The target is a thioesterase superfamily protein from Beijerinckia, or possibly one domain of it: MNLWFRLLNIVLGSLVRRRLTFEEQSILLFRVMPHDLDLNVHMNNARYLALMDLGRIDFLLRSGVWRRVRKLGGHAVVGGLLVRFRRPLAPFQAVTLTTECVYWDEKWVYFSHQMKSAGRLVCLTVARTAFIRDGVVLPPHEVIPKEISSRSVPDWITQWSDLDGSFAGQLA

The starting design is a minibinder of 78 residues: HHHRPSVTITYDSDDLDDRMKAALERVVRRAAKVDNDLTEDVVELAFRLLLESNGYKVKDVKVTKDGNTLTVVLKVTR

Predicted complex (target, then binder):
Amino acid sequence: MNLWFRLLNIVLGSLVRRRLTFEEQSILLFRVMPHDLDLNVHMNNARYLALMDLGRIDFLLRSGVWRRVRKLGGHAVVGGLLVRFRRPLAPFQAVTLTTECVYWDEKWVYFSHQMKSAGRLVCLTVARTAFIRDGVVLPPHEVIPKEISSRSVPDWITQWSDLDGSFAGQLA
Amino acid sequence: HHHRPSVTITYDSDDLDDRMKAALERVVRRAAKVDNDLTEDVVELAFRLLLESNGYKVKDVKVTKDGNTLTVVLKVTR
Repeated sequence: MNLWFRLLNIVLGSLVRRRLTFEEQSILLFRVMPHDLDLNVHMNNARYLALMDLGRIDFLLRSGVWRRVRKLGGHAVVGGLLVRFRRPLAPFQAVTLTTECVYWDEKWVYFSHQMKSAGRLVCLTVARTAFIRDGVVLPPHEVIPKEISSRSVPDWITQWSDLDGSFAGQLA
Repeated sequence: HHHRPSVTITYDSDDLDDRMKAALERVVRRAAKVDNDLTEDVVELAFRLLLESNGYKVKDVKVTKDGNTLTVVLKVTR
């Protein structure tokens, strides 16, 4: 129940926060509530991912990218996650979630999510996101402003793609 | 009257309970207080989040702003 109002307040709050350029960061503030915790008094892993979804939503809404995706009839899907948990979160702990685009190519947009509390890293995630229309990929260049150039690919993204291919080939 | 946009929600479902209707109306009224070009996208997303989390399948949400009127046409099933 309380997760609902948090989600709605963040989405509706996008209307009162200033617009973002695609090169800026979404910054959201949360407080850990008792309902976020499991029986071991630490944040449930699914709750980390749900909060990060809101970070991406806030970024896409305020940057104008979501509107471009929706005008083309598209939706966003997450096609992969790298997650590194560093520190647990205790009840009522204040958390800052920072979301930004770190790279994009002809298919994927990569978002980093950093959760920090008291200046210390709690969780670091990279979400590999695609925009899809009728089962077909919408290339990011159709929805990202044309004046924005992607960067050279980081080595770890190439390594991730190679690992992902090996992983899927062996387990499929 | 120039401080209060009109809000209309049209439901294509008999199964929405009164609590859900009230919650959806509250979303629209909060969004309507802000004059922002993102309103249509935010309302659509908020509706999907609220409905899907309460067991509804959202077939379509169409949000249109026309002058002072914010209209939502909603198709849902259980």

The site is largely helical. It has a hydrophobic stretch that includes the target's Leu8, Val11, Leu12, Leu15, Val16 and Leu61, and a basic region formed by Arg19, Arg67 and Arg70. The binder meets it with its first helix, its second helix and the loop between them. All structures and outcomes described here come from computation, and none has been checked by experiment. Each step makes one or two substitutions in the running best, which at first is the starting design.

If we introduce D41Q and V42Y, both in the binder's second helix, what we will see is looser predicted binding. Asp41 forms a salt bridge with the target's Arg67, while Val42 nestles among the target's Val11, Leu12, Leu15 and Leu61. The variant cannot be placed reliably on the target. Glutamine gives up the charge and tyrosine may crowd a snug space, but we cannot separate the two effects.

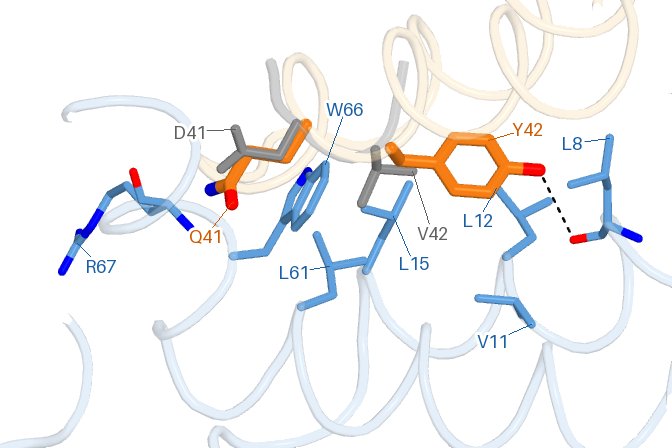
V42Y and D41Q near the target's Val11, Leu12, Leu15, Leu61 and Arg67, with old side chains in gray, new ones in orange and target residues in blue. Throughout, dashed lines are the polar contacts of just the one model drawn; the discussion ignores those that don't recur across predictions.

Given V34M, in the binder's loop, the variant is expected to roughly equal the running best in binding the target. Methionine rests on the target's Leu15 and Val16 just as valine does, so the extra length seems to reach nothing new. We keep Val34.

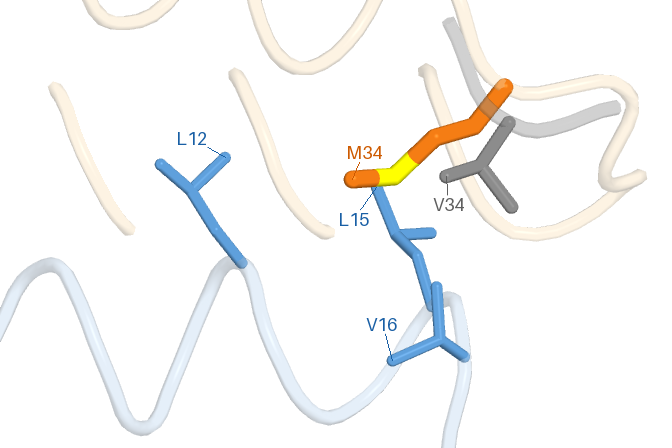
V34M beside the target's Leu12, Leu15 and Val16.

Judged against the running best, L38K confers diminished binding in the model. The binder's Leu38, early in the second helix, lies against the target's Arg19, and with lysine no dependable complex emerges. A positive charge is probably unwelcome so close to the target's arginines. We discard the substitution.

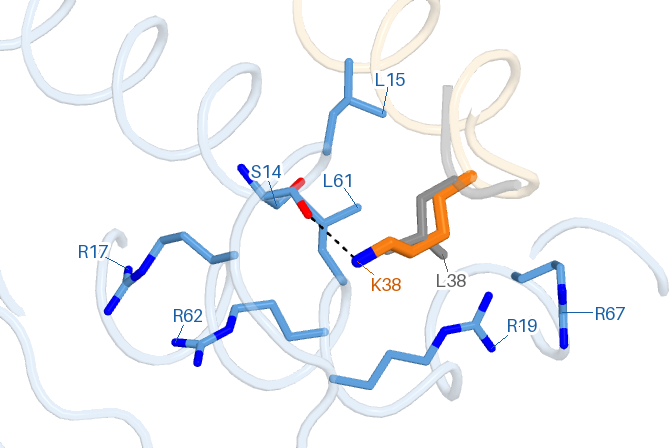
L38K with the target's Leu15, Arg19, Leu61, Arg62 and Arg67.

Against the running best, L50S likely loses on predicted binding. Leu50, farther along the binder's second helix, covers the target's Leu8. The serine variant has no clear binding mode, plausibly because a small polar side chain cannot shield that greasy surface from water. Leu50 stays.

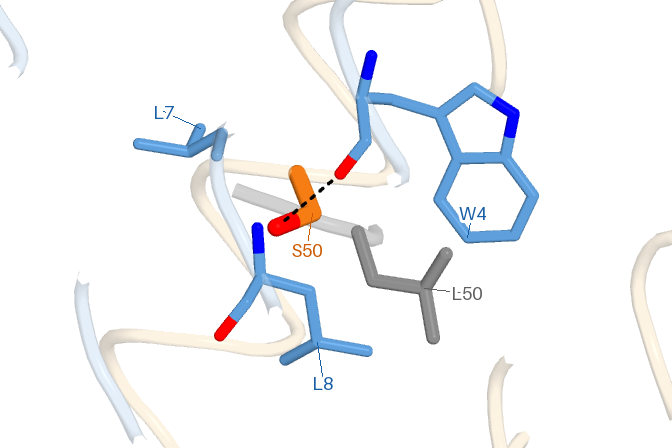
L50S next to the target's Trp4, Leu7 and Leu8.

In comparison to the running best, the binder carrying N36I and D41I shows a large loss of predicted affinity. Asn36, in the loop, touches the target's Leu15 and hydrogen-bonds to its backbone, and Asp41 pairs with the target's Arg67. An isoleucine side chain can make neither polar interaction, and the variant's placement is uncertain. Either substitution could be responsible, so we still have no verdict on position 41 alone. The starting design remains the running best.

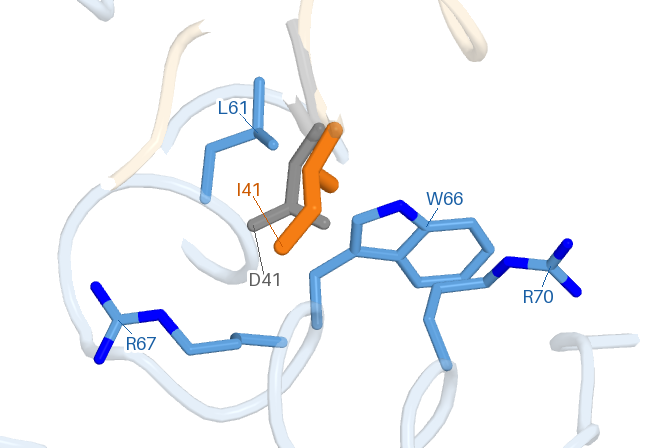
D41I among the target's Leu61, Trp66, Arg67 and Arg70.

If we introduce R30F and A46M, the model gives us tighter binding. In the binder's first helix, Phe30 gives up arginine's hydrogen bond to the target's Asn9 but lies across Leu15 as well as Leu12. In the second helix, Ala46 only grazes the target's Leu8 and Val11, whereas Met46 presses against both and reaches Leu12.

The neighbours adjust too: the binder's Leu49 gains contact with the target's Trp4 and Leu8, while Val27 loses Leu8 and Val42 loses Leu61. Fuller burial of the hydrophobic stretch probably explains the gain, although this step cannot divide the credit. Both substitutions are carried forward.

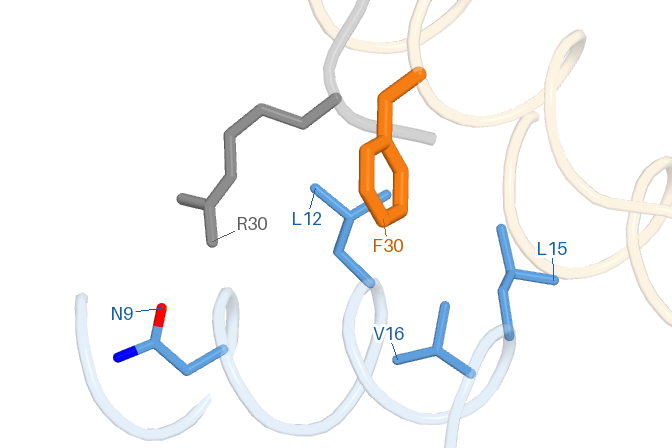
R30F with the target's Asn9, Leu12, Leu15 and Val16.

Given L49T, the variant is expected to fall far short of the running best in binding the target. The binder's Leu49 now spans the target's Trp4, Leu7 and Leu8, and the model finds no convincing complex with threonine in its place. Shorter, partly polar and less comfortable in a helix, threonine is presumably a poor stand-in. We keep Leu49.

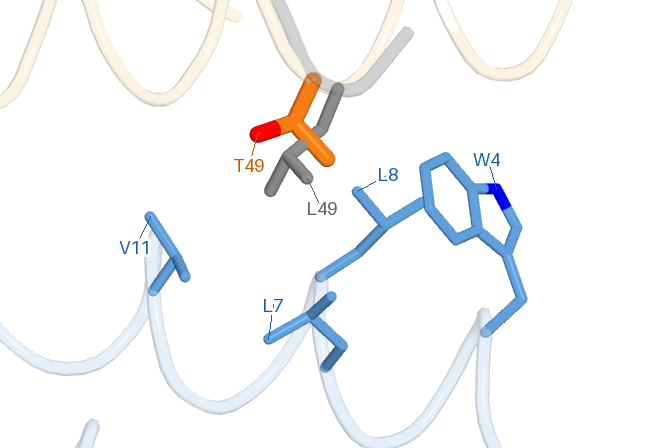
L49T near the target's Trp4, Leu7, Leu8 and Val11, with the variant overlaid on the earlier design's pose.

Judged against the running best, T39F confers weaker predicted binding. Thr39, in the binder's second helix, only brushes the target's Leu15, and phenylalanine does no more despite its size. The contacts do not explain the decline, and we leave Thr39 in place.

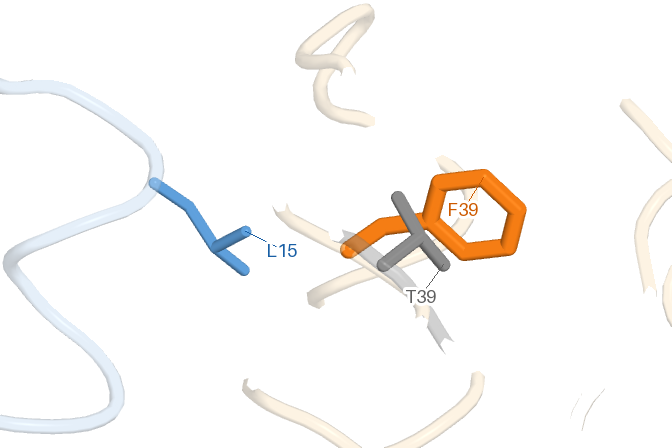
T39F beside the target's Leu15.

Against the running best, D37E likely loses on binding, according to the model. The binder's loop residue Asp37 forms salt bridges with the target's Arg19 and Arg67. Glutamate keeps the bridge to Arg19 and leans on that residue, but its link to Arg67 becomes a backbone hydrogen bond. The charge is unchanged, which suggests that the shorter aspartate is better positioned to serve both arginines. Asp37 stays.

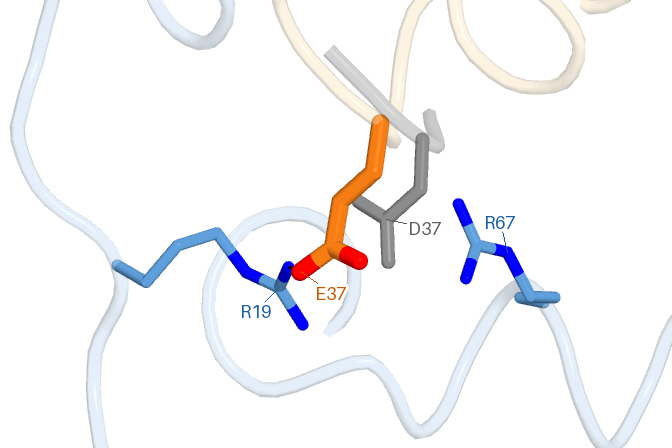
D37E with the target's Arg19 and Arg67.

In comparison to the running best, the binder carrying D37E and S53M shows essentially no change in predicted affinity. Glu37 behaves as it did alone. In the binder's second helix, Ser53 touches the target's Trp4, and Met53 extends that contact to Leu8, although Leu49 loses touch with Trp4. Since D37E alone is unfavorable, the methionine appears to offset its cost. Neither substitution is adopted.

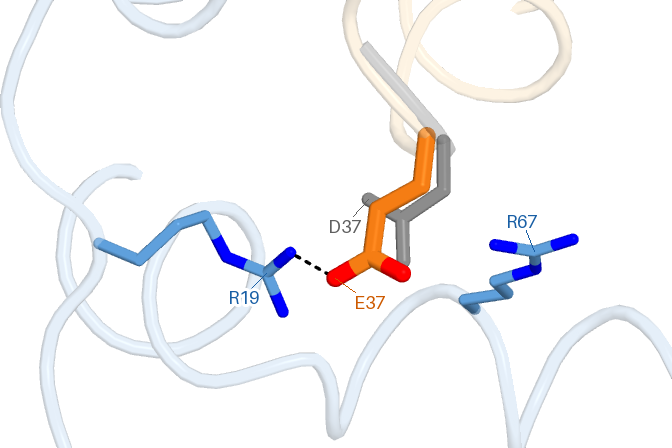
D37E, from the variant that also carries S53M, with the target's Arg19 and Arg67.

If we introduce V27L and L45E, what we will see is much looser predicted binding. Val27, in the binder's first helix, hardly reaches the target's Leu12, while Leu45 in the second sits on Val11 and Leu61. No reliable arrangement is found for the variant. Placing a carboxylate against nonpolar side chains is the more obvious liability, but V27L may contribute. We drop both.

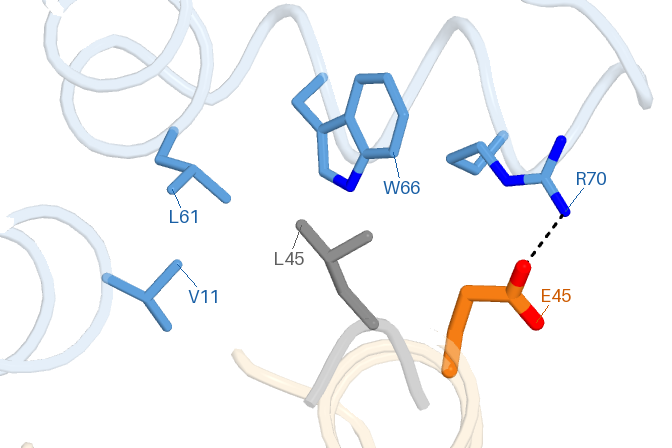
L45E among the target's Val11, Leu61, Trp66 and Arg70.

Given V42N and L49W, the variant is expected to fall well short of the running best in binding the target. The binder's Val42 fits against the target's Val11, Leu12 and Leu15, and Leu49 against Trp4, Leu7 and Leu8. The variant's position on the target is unresolved. Asparagine may bury an unsatisfied amide, and tryptophan may be too bulky; either could account for the result. The running best is unchanged.

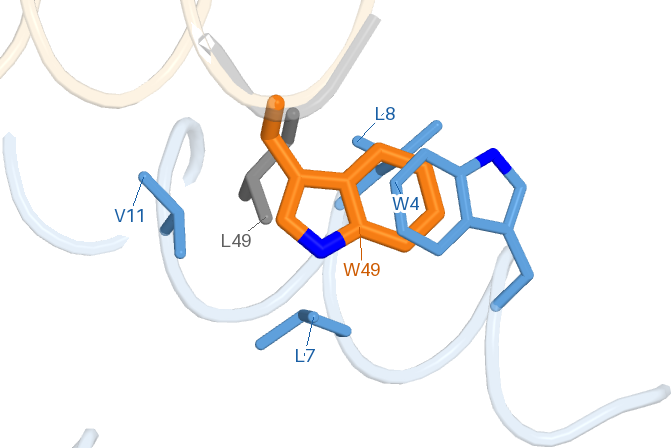
L49W near the target's Trp4, Leu7, Leu8 and Val11, with the variant overlaid on the earlier design's pose.

Judged against the running best, the pairing of L38N and S53G confers improved binding in the model. The binder's Leu38 rests on the target's Arg19 and Arg67, whereas Asn38 hydrogen-bonds to the backbone of the target's Leu61. Gly53 retains only a glancing contact with Trp4, and the binder's Val42 loses Leu12.

The new hydrogen bond is an appealing explanation, since a neutral amide can make it without bringing lysine's positive charge near the arginines. Neither substitution is tried alone, however, so the gain belongs to the pair. Both enter the running best.

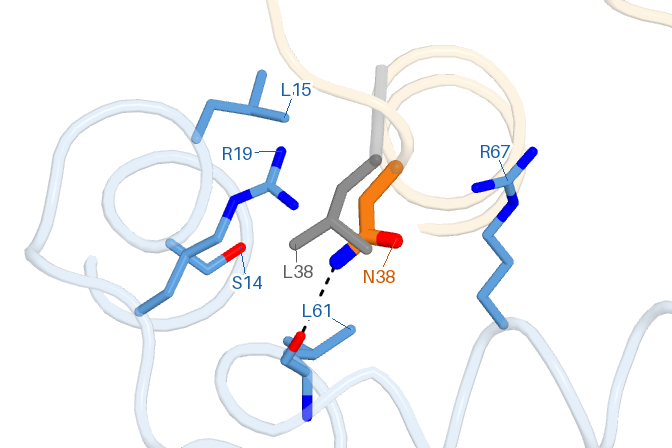
L38N with the target's Ser14, Leu15, Arg19, Leu61 and Arg67.

Against the running best, the combination of V34L and V42F likely loses heavily on predicted binding. The binder's Val34 lies on the target's Leu15 and Val16, and Val42 on Val11 and Leu15. The model cannot seat the variant with any certainty. Position 34 tolerated methionine earlier, so suspicion falls on the phenylalanine ring, much as it may on the earlier tyrosine. That remains an inference, because Val42 is never changed alone. We keep both valines.

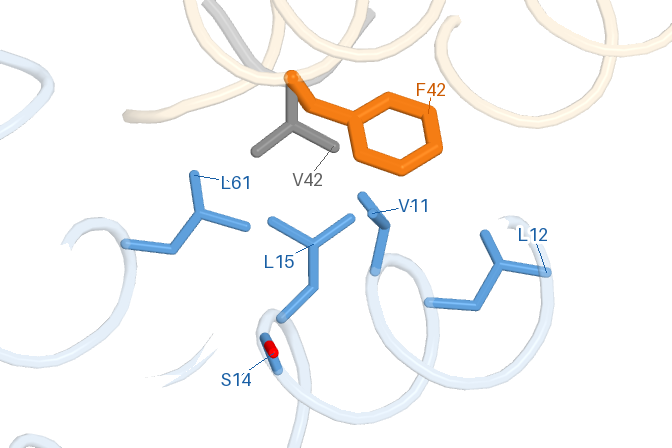
V42F among the target's Val11, Leu12, Ser14, Leu15 and Leu61.

In comparison to the running best, the binder carrying A31S and L50A shows a steep loss of predicted affinity. Position 31, in the first helix, barely meets the target as either alanine or serine. Leu50 covers the target's Trp4 and Leu8, but alanine just skims Trp4. Together with L50S, this suggests that position 50 needs a sizeable hydrophobic side chain, though A31S may share the blame. Neither is kept.

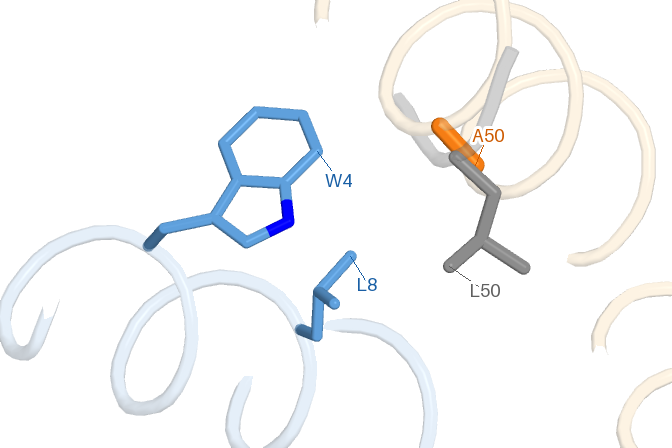
L50A next to the target's Trp4 and Leu8.

If we introduce M46A, restoring the binder's original residue, the model gives us looser binding. Methionine's firm contact with the target's Leu8, Val11 and Leu12 dwindles to a light touch, and the binder's Leu49 loses Leu8. Val27 and Val42 gain contact with Leu12, but apparently not enough to compensate. This reversal shows that Met46 contributes in its own right, while leaving the share of Phe30 unknown. We retain Met46.

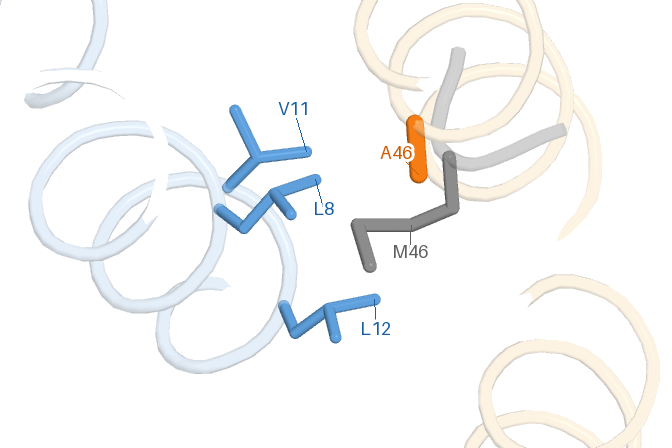
M46A with the target's Leu8, Val11 and Leu12.

Given D41V, the variant is expected to surpass the running best in binding the target. By now the binder's Asp41 no longer has its original salt bridge and only grazes the target's Trp66, Arg67 and Arg70. Valine packs against all of them, plausibly because the indole ring and the arginines' hydrocarbon stems offer nonpolar surface.

Elsewhere, the binder's Asn38 gains a hydrogen bond to Arg67 and Val42 regains Leu12, although Arg48 comes close to the like-charged Arg70. The earlier variants with glutamine or isoleucine at position 41 each had a second substitution and different surroundings, so they do not contradict this result. D41V is carried forward.

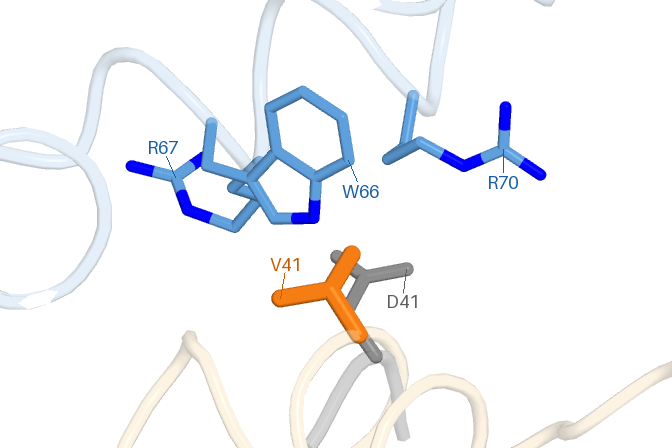
D41V with the target's Trp66, Arg67 and Arg70.

The overall best design combines R30F, L38N, D41V, A46M and S53G. It has a confidently modelled interface and is predicted to bind far better than the starting design.

Its sequence is: HHHRPSVTITYDSDDLDDRMKAALERVVRFAAKVDNDNTEVVVELMFRLLLEGNGYKVKDVKVTKDGNTLTVVLKVTR

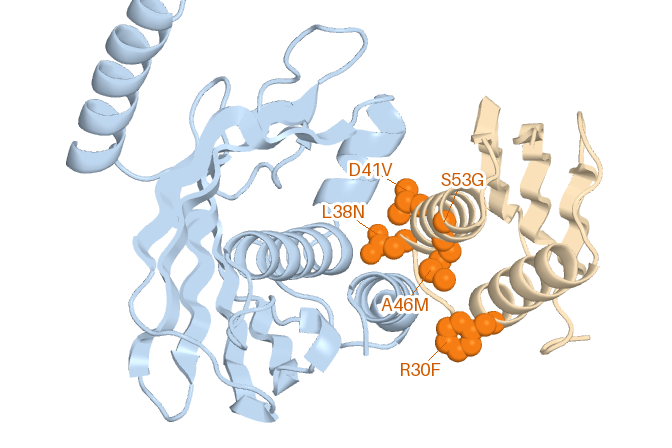
The whole final complex, with the target in pale blue, the binder in pale orange and side chains that differ from the start as orange spheres.

For this target, the predictions favor a well-fitted hydrophobic face over the helix running from Trp4 to Val16. On the binder, that means methionine at 46 and leucines at 49 and 50, all of which fare worse when shortened. Val42, Leu45, Phe30 and Val34 complete the face, though their individual contributions are less certain. Near the target's arginines, the predictions favor a short acidic residue at 37, bridging Arg19 and Arg67, and a compact hydrophobic one at 41, against Trp66 and the neighbouring arginines. Asn36 and Asn38 supply hydrogen bonds to the target's backbone, and Glu44 pairs with Arg70.

The predictions argue against lysine at 38, glutamate alone in place of Asp37, phenylalanine at 39, and small or polar residues at 49 and 50. On the weaker evidence of paired substitutions, they also discourage aromatic or polar residues at 42, a charge at 45, tryptophan at 49 and giving up the amide at 36.